# A nanobody against a Skermanella HPF/RaiA family protein

A histidine sat in the middle of the site, on a loop leading into a β-strand, where its ring could both form hydrogen bonds and rest against nonpolar side chains. It belonged to the target, an HPF/RaiA family ribosome-associated protein from Skermanella. The binder was a 125-residue nanobody.

Target sequence: MIKIEITLSTARLNADRAWDDQFDPVDYAHKLEGRLRPRLEHVVVRTTALGHDHNVDIILPDKAADRQDMTDMLARRIVEAVRSFHQEAPGTVSRLPPRRFQGTG

Starting nanobody: QVQLVESGGGSVQAGGSLRLSCAASGNRFGFIYVGWFRQGPGKEREGVASIDYLLDKTYYTDSVKGRFTISQDNAKNTIYLQMNSLKPEDTAMYFCAGKGFGSSYSSGLTDMQYWGRGTQVTVSS

Co-folded model of the target and the binder:
């Protein structure tokens, strides 16, 4: 019924992180989606290396009443949940392997 | 009906400072991003500085790092760009822009949705 599609920019996700401490974008999206699903049943989270910005689509039913109020409520919940998850991400999300230093293996 | 209105542009000598303001109105949804873009004569529009509301981070293009600071006043629904140590190559029309949440039947991963009219910044040698 209500669908939420979150696309996270890989570049922005890791912008402040060292080359050997990069979040695995797939694991990030998976765990964020798991955090959101109890409250937002039809949420999909994915990452992209294409493009430079995040995107969030809130897709309401065609005949939904109070579309403005519903969108405002969902937007607030999404921002709060994503920010809370991001603060926990250093201890929660897996890292990409540092391939350049492992060139001998 | 979101409206973005820039102010604070003008002419300044190289090495000088300016502070741009962007007042947002009509935005009930909030933003995923807000930021400043600029377009110099005969050049493509480029991003300068932005606030990522999802990750609670700020970003700057390399040519302005250490000189420009983006900030916001949540109570006034206003975004600022403090520009220090200005150079002639900073001369451009500066635009405030935002990307919001939307009920969308097509998932666009494209540019900012809302744009101000711009404010001119001219830096002379």
């Amino acid at each position: 019924m209500i669908k939420i599609e979150i696309t996270l920019s890989t570049a922005r996700l890791n912008a402040d992180r060292a080359w050997d401490d990069q979040f695995d974008p797939v694991d990030y999206a998976h765990k964020l989606e798991g955090r959101l699903r109890p409250r937002l049943e039809h949420v999909v989270v994915r990452t992209t290396a294409l493009g430079h910005d995040h995107n969030v689509d809130i897709i309401l039913p065609d005949k939904a009443a109070d579309r403005q109020d519903m969108t405002d409520m969902l937007a607030r919940r999404i921002v709060e949940a994503v920010r809370s998850f991001h603060q926990e991400a250093p201890g929660t999300v897996s890292r990409l392997p540092p391939r350049r230093f492992q060139g001998t293996g | 009906q979101v409206q973005l209105v820039e102010s604070g542009g003008g002419s300044v000598q190289a090495g000088g400072s300016l502070r741009l303001s962007c007042a947002a109105s009509g935005n009930r949804f909030g933003f995923i991003y807000v930021g400043w873009f600029r377009q110099g004569p005969g050049k493509e529009r480029e991003g300068v500085a932005s606030i990522d509301y999802l990750l609670d981070k700020t970003y700057y293009t390399d040519s302005v790092k250490g000189r420009f600071t983006i900030s916001q006043d949540n109570a006034k629904n206003t975004i600022y760009l403090q520009m220090n140590s200005l150079k002639p190559e900073d001369t451009a029309m500066y635009f405030c822009a935002g990307k919001g949440f939307g009920s969308s039947y097509s998932s666009g991963l494209t540019d900012m949705q809302y744009w101000g009219r711009g404010t001119q910044v001219t830096v002379s040698s």

Residues are numbered sequentially along each chain, not by an antibody scheme. All three of the nanobody's binding loops (CDRs) reached that histidine, target H54. Each round mutated the parent, the best design up to that point. All structures and effects on binding were computed with a model, not measured.

## Round 1

The mutations D52→T and Y59→N in CDR2, with G102→N and S107→I in CDR3, ranked far lower than the parent. Binder D52 had hydrogen-bonded to target H54, and binder Y59 had lain against target R12 and A15. The variant could not be placed reliably, so the loss of those contacts was only a possible explanation.

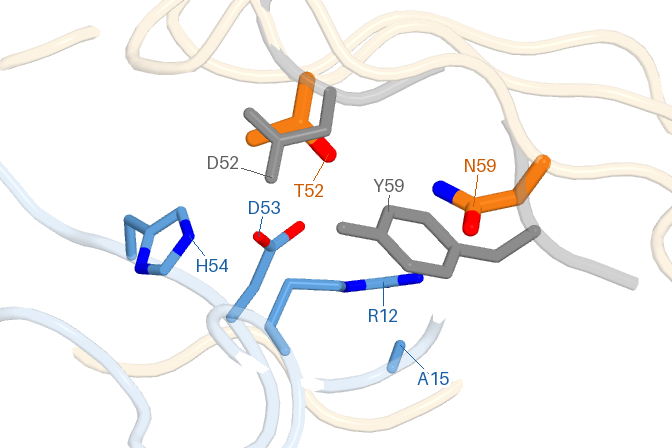
Y59→N and D52→T, with old side chains in gray, new ones in orange, and target R12, A15, D53 and H54 in blue. Here and below, any dashes link polar atoms that lie close in one sampled model; only those that persist from model to model count as bonds in the text.

## Round 2

Pairing R28→T in CDR1 with L55→F in CDR2 left predicted binding about the same. The phenylalanine kept leucine's contacts with target L13, H54 and H86 and added L8 and R12, while the threonine gave up target Q68. Gains and losses, including some elsewhere, may have cancelled. The parent was kept.

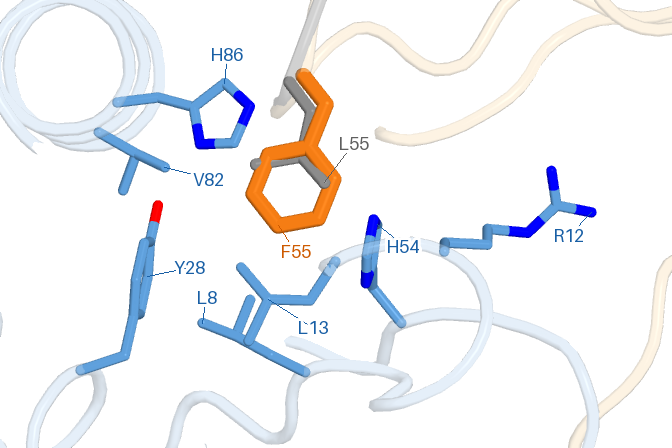
L55→F among target L8, R12, L13, H54 and H86.

## Round 3

Together, R28→L, L55→N, Y59→E and K99→L were predicted to diminish binding. No dependable pose emerged. Polar asparagine may have been a poor substitute for leucine beside target L13, and a leucine side chain in CDR3 could not reproduce the hydrogen bonds from binder K99 to target H54 and N55.

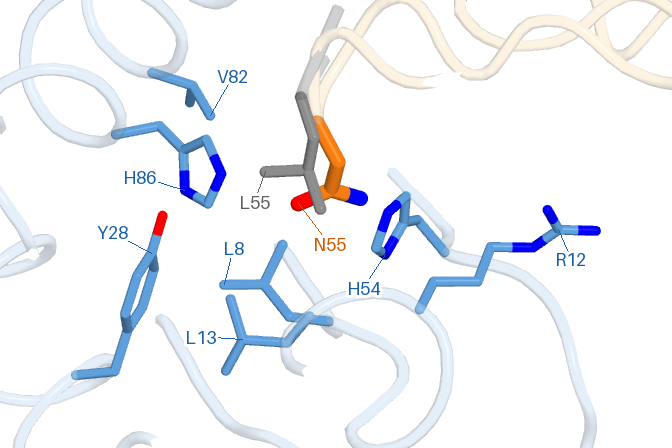
L55→N, laid onto the parent's pose, near target L13, H54 and H86.

## Round 4

With I32→Y in CDR1 and L54→R in CDR2, the design ranked far lower. Binder I32 had touched target V56, and binder L54 had nestled against target H54, V79 and V82. The new geometry was uncertain, but extra bulk and a charge plausibly suited this largely nonpolar surface badly.

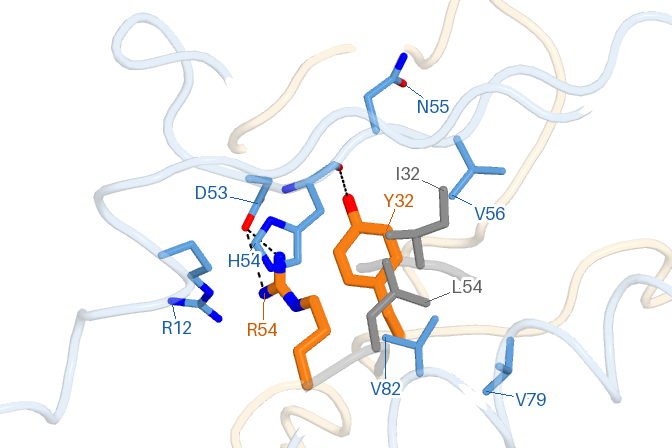
L54→R and I32→Y beside target H54, V56, V79 and V82.

## Round 5

F29→T in CDR1 and D52→L in CDR2 were predicted to diminish binding sharply. The ring of binder F29 had lain along target helix residues Q68, T71 and D72. Threonine offered less surface, and leucine could not make aspartate's hydrogen bond to target H54. Without a trustworthy pose, either remained a candidate cause.

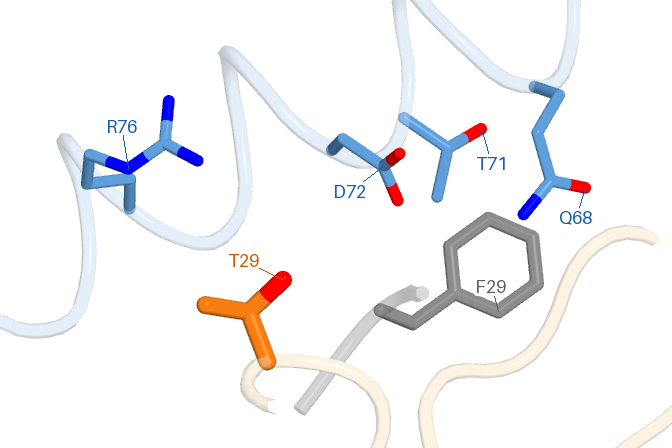
F29→T, overlaid on the parent's pose, with target Q68, T71, D72 and R76.

## Round 6

A variant carrying F29→Y and I32→P in CDR1 and Y105→F and L109→R in CDR3 ranked lower. The ring at binder position 29 now met target D72 and R76, and the proline lost target V56. Binder L109 had rested on target T7 and N55, whereas the arginine only grazed D53. Binder F105 added little, so the interface appeared thinner overall.

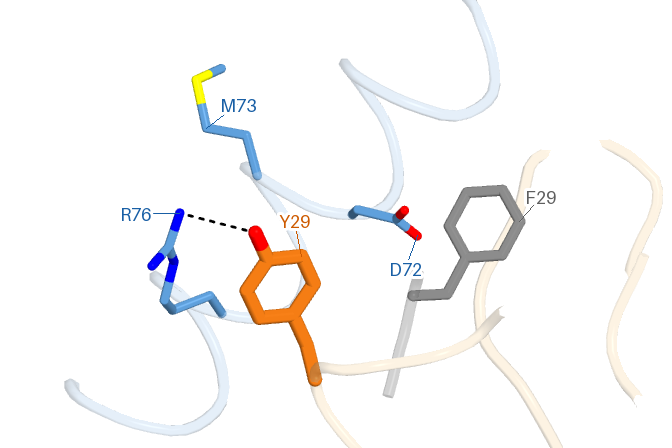
F29→Y near target D72, M73 and R76, with the parent laid onto the new pose.

## Round 7

Combining L54→F in CDR2 with F101→N in CDR3 greatly diminished predicted binding. Binder F101 had covered a hydrophobic patch between strand and helix, formed by target V56, I58, A75, I78 and V79. A small amide probably covered it poorly, and the ring at binder position 54 may have been crowded, though no reliable structure showed either effect.

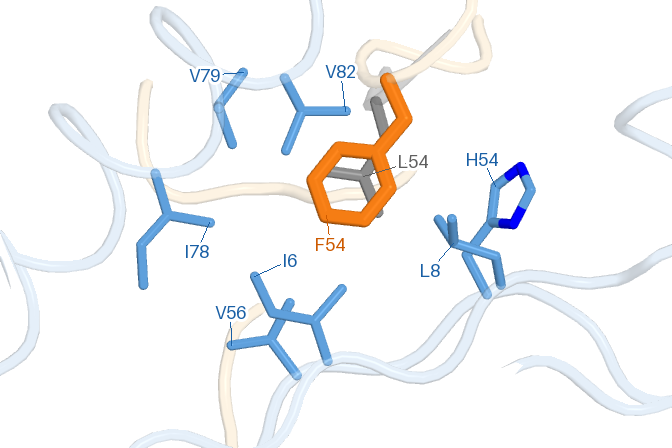
L54→F among target L8, H54, V56, V79 and V82.

## Round 8

S50→W and L55→I in CDR2, made with G100→N and Y105→P in CDR3, ranked lower. The variant's placement was unresolved. Binder S50 had hydrogen-bonded to target R12, and binder G100 had brushed target V56, so larger side chains may have lacked room. Branched isoleucine may also have fitted less well than leucine beside target L13.

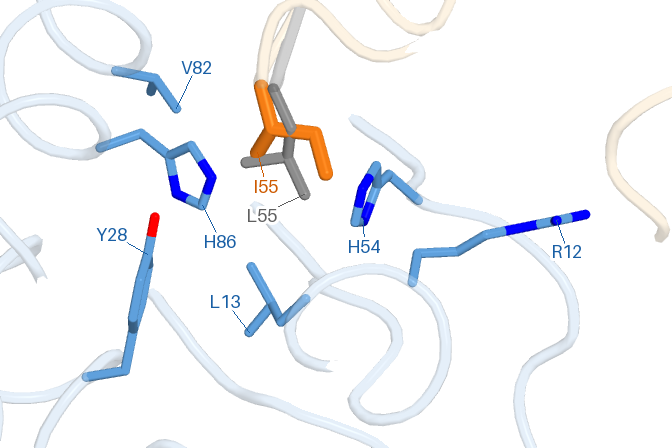
L55→I beside target R12, L13, H54 and H86.

## Round 9

The CDR2 mutations D52→E, L54→S and D56→N, plus S103→Y in CDR3, were predicted to diminish binding. The nanobody adopted a different pose, in which its E52 formed a salt bridge and its S54 a hydrogen bond with target R12. These apparently did not repay the loss of leucine's contacts with target H54, V79 and V82, or of the backbone bond from binder S103 to target I58.

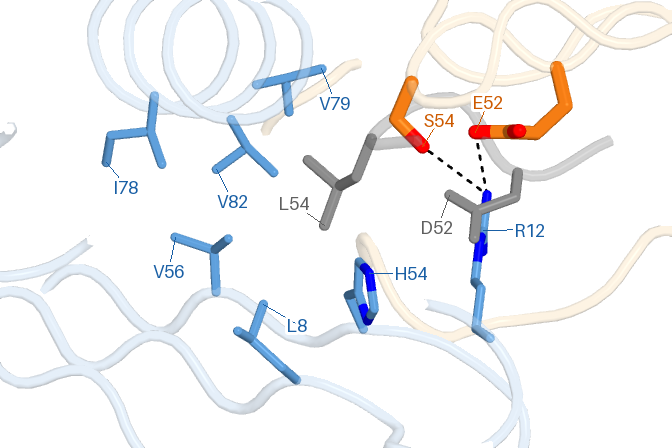
L54→S and D52→E with target R12, H54, V79 and V82.

## Round 10

After F29→Y, Y33→H, L55→Y and G102→M, the design ranked lower. In CDR1, binder Y33 had hydrogen-bonded to target R12 and H54, but the shorter histidine only skimmed R12 and D53. Binder M102 lost the backbone bond to target I58, and binder Y29 hardly reached the helix. Binder Y55 kept leucine's partners, making the other mutations likelier causes.

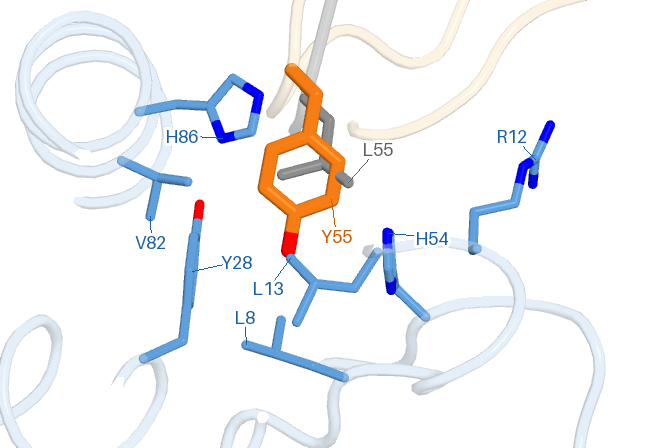
L55→Y surrounded by target L13, Y28, H54 and H86.

## Round 11

Y53→I and L55→F in CDR2, together with F101→I and G102→R in CDR3, were predicted to boost binding. This variant became the parent.

Binder R102 kept glycine's backbone bond to target I58, added one to V56, and formed a salt bridge with D57. Binder F55 extended leucine's reach to target L8, R12 and Y28. Binder I101 covered less than phenylalanine but still met target V56, I58 and A75, and binder I53 retained the backbone bond to target R83. Better strand pairing, complementary charge and fuller packing may all have helped, although no mutation was tested alone.

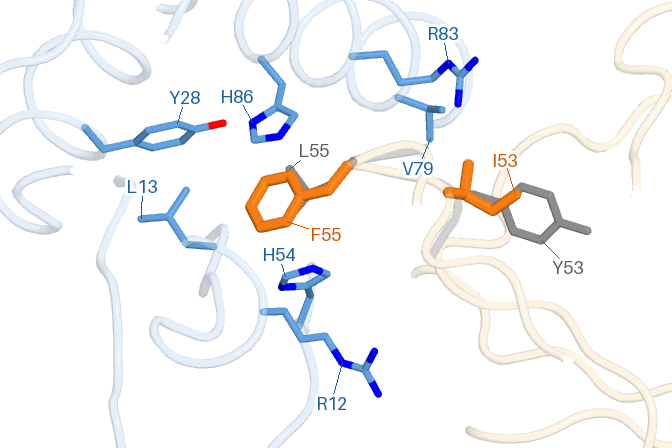
L55→F and Y53→I with target R12, L13, Y28, H54, R83 and H86.

## Round 12

On the new parent, G30→Q in CDR1 and I53→M, L54→V and D56→E in CDR2 ranked far lower. The shorter valine lost target V79, and binder F55 slipped from target Y28. Yet binder Q30 settled against target A75, binder E56 gained a salt bridge to target R83, and binder M53 kept its backbone bond. The contacts did not readily explain so large a drop.

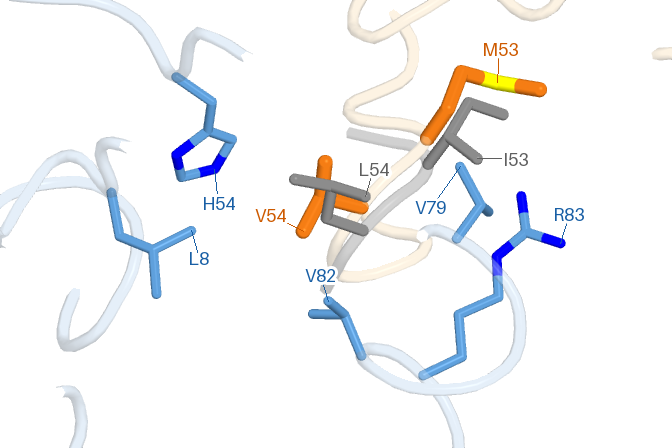
L54→V and I53→M near target H54, V79, V82 and R83.

## Round 13

I32→V in CDR1 and K57→R in CDR2 were predicted to diminish binding markedly. The arginine preserved lysine's salt bridge to target D16 and added contacts with R12 and A15. Isoleucine had fitted against target H54, N55 and V56, whereas valine, one carbon smaller, made only glancing contact. That loss was the more visible suspect.

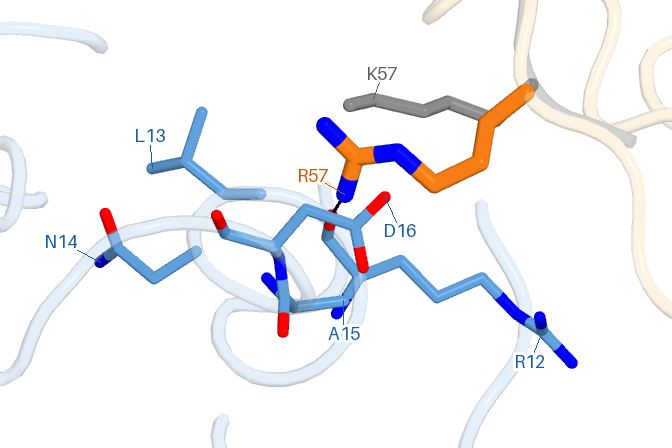
K57→R alongside target R12, A15 and D16.

## Round 14

The set I53→A, F55→N, R102→L and Y105→Q ranked far lower. It yielded no credible pose. Asparagine removed the broad ring that had met target L8, L13 and Y28, and leucine could not pair with the charge of target D57, so the likely gains of round 11 were presumably undone.

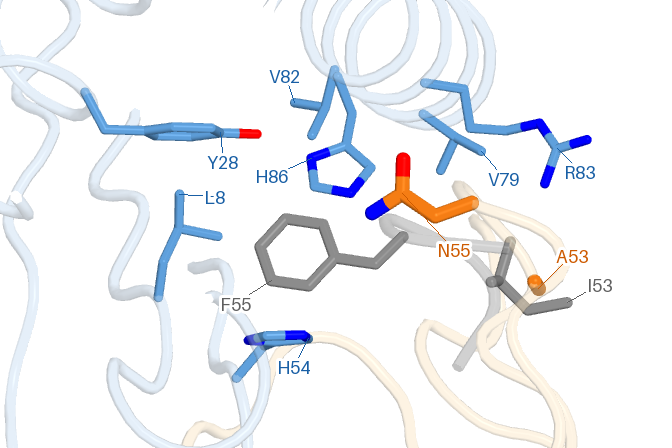
F55→N and I53→A, placed on the parent's pose, with target L8, Y28, H54, R83 and H86.

## Round 15

Two CDR3 mutations, S103→V and S106→P, boosted predicted binding and were carried forward. Binder S103 had only brushed the target, while valine sat against target L60 and T71. Binder S106 had lacked a steady partner, while proline met target P61. Binder Y105 also gained contact with target K63. Added nonpolar surface probably helped, and proline may have stiffened the loop.

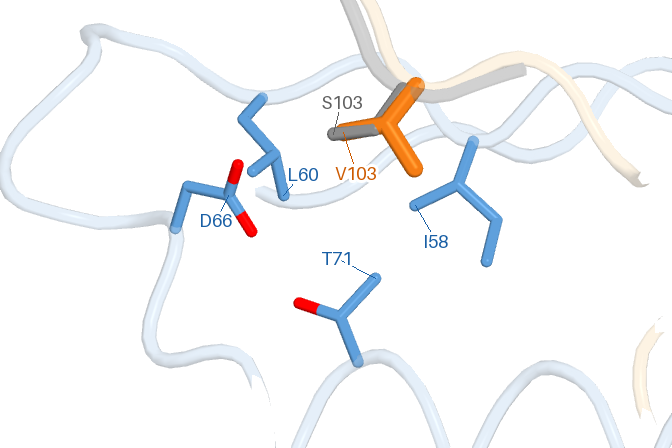
S103→V beside target I58, L60, D66 and T71.

## Round 16

Introducing K99→N and S104→Y into CDR3 sent the design far lower in rank. The tyrosine kept serine's backbone bonds to target I58 and L60 and added contact with D57 and I59. The asparagine still bonded to the backbone of target H54 but lost lysine's hydrogen bond to N55. That loss may have mattered, though it hardly explained the size of the fall.

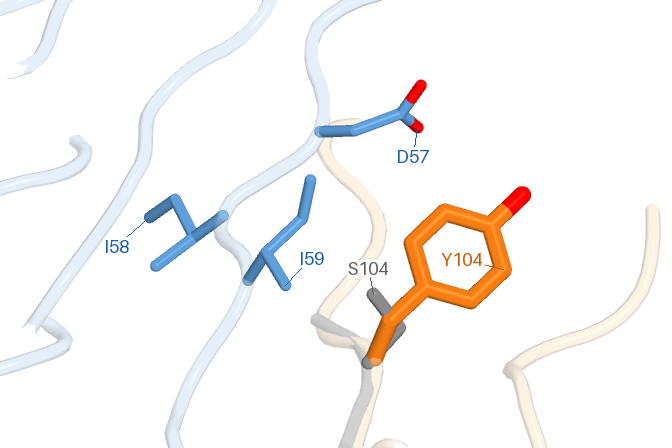
S104→Y next to target D57, I58 and I59.

## Round 17

G30→R in CDR1 with K99→N in CDR3 ranked lower than the parent. The arginine formed a salt bridge with target D72 but also approached the like charge of target R76. The bond to target N55 disappeared again, and binder Y33 lost contacts with target D53 and H54. A second decline cast suspicion on K99→N without isolating it.

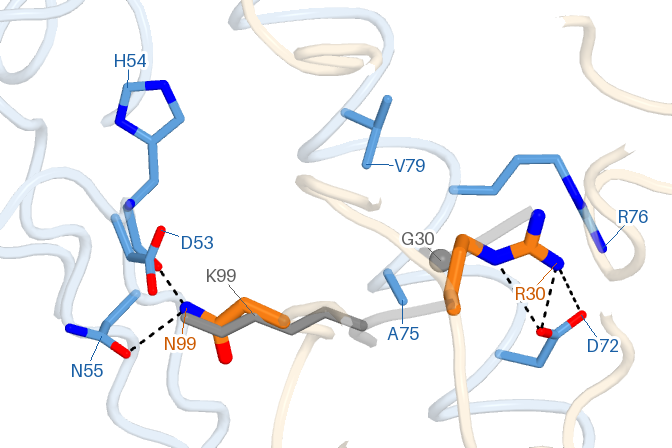
G30→R and K99→N with target H54, N55, D72, A75 and R76.

## The final design

The best design came from round 15 and carried Y53→I, L55→F, F101→I, G102→R, S103→V and S106→P. It ranked far higher than the start, and its interface was predicted with moderate confidence.

Final nanobody: QVQLVESGGGSVQAGGSLRLSCAASGNRFGFIYVGWFRQGPGKEREGVASIDILFDKTYYTDSVKGRFTISQDNAKNTIYLQMNSLKPEDTAMYFCAGKGIRVSYPSGLTDMQYWGRGTQVTVSS

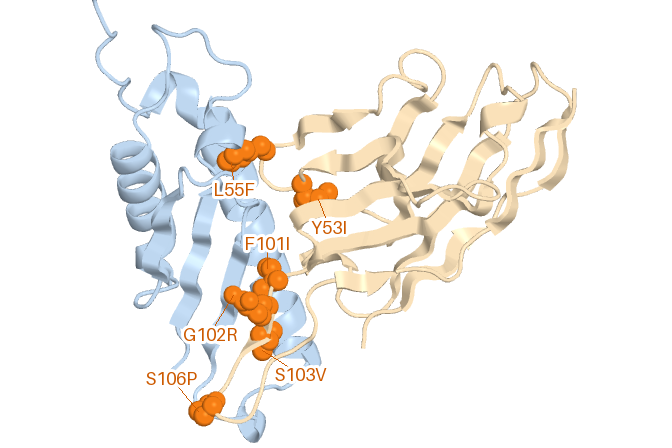
The final complex, with the target in pale blue, the binder in pale orange, and side chains that differ from the start as orange spheres.

## What the predictions favored

Along the target's strand, the predictions favored a CDR3 whose backbone at positions 102 and 104 paired with target V56, I58 and L60. Its side chains matched their surroundings: arginine at 102 faced target D57, while nonpolar residues at 101, 103 and 106 covered the surface from target V56 to P61.

Around target H54, they favored hydrogen bonds from binder Y33, D52 and K99, with close packing from binder I32, L54 and F55. Salt bridges from binder D52, D56 and K57 reached target R12, R83 and D16, respectively.

Because mutations always came in groups, the warnings were inferences. Every variant that replaced binder F29, I32, D52, L54 or K99 ranked lower, as did those with asparagine at binder position 55 or 101. The predictions argued against putting small polar groups on the hydrophobic patches, and against trimming a well-fitted aliphatic side chain, even when new polar contacts appeared elsewhere.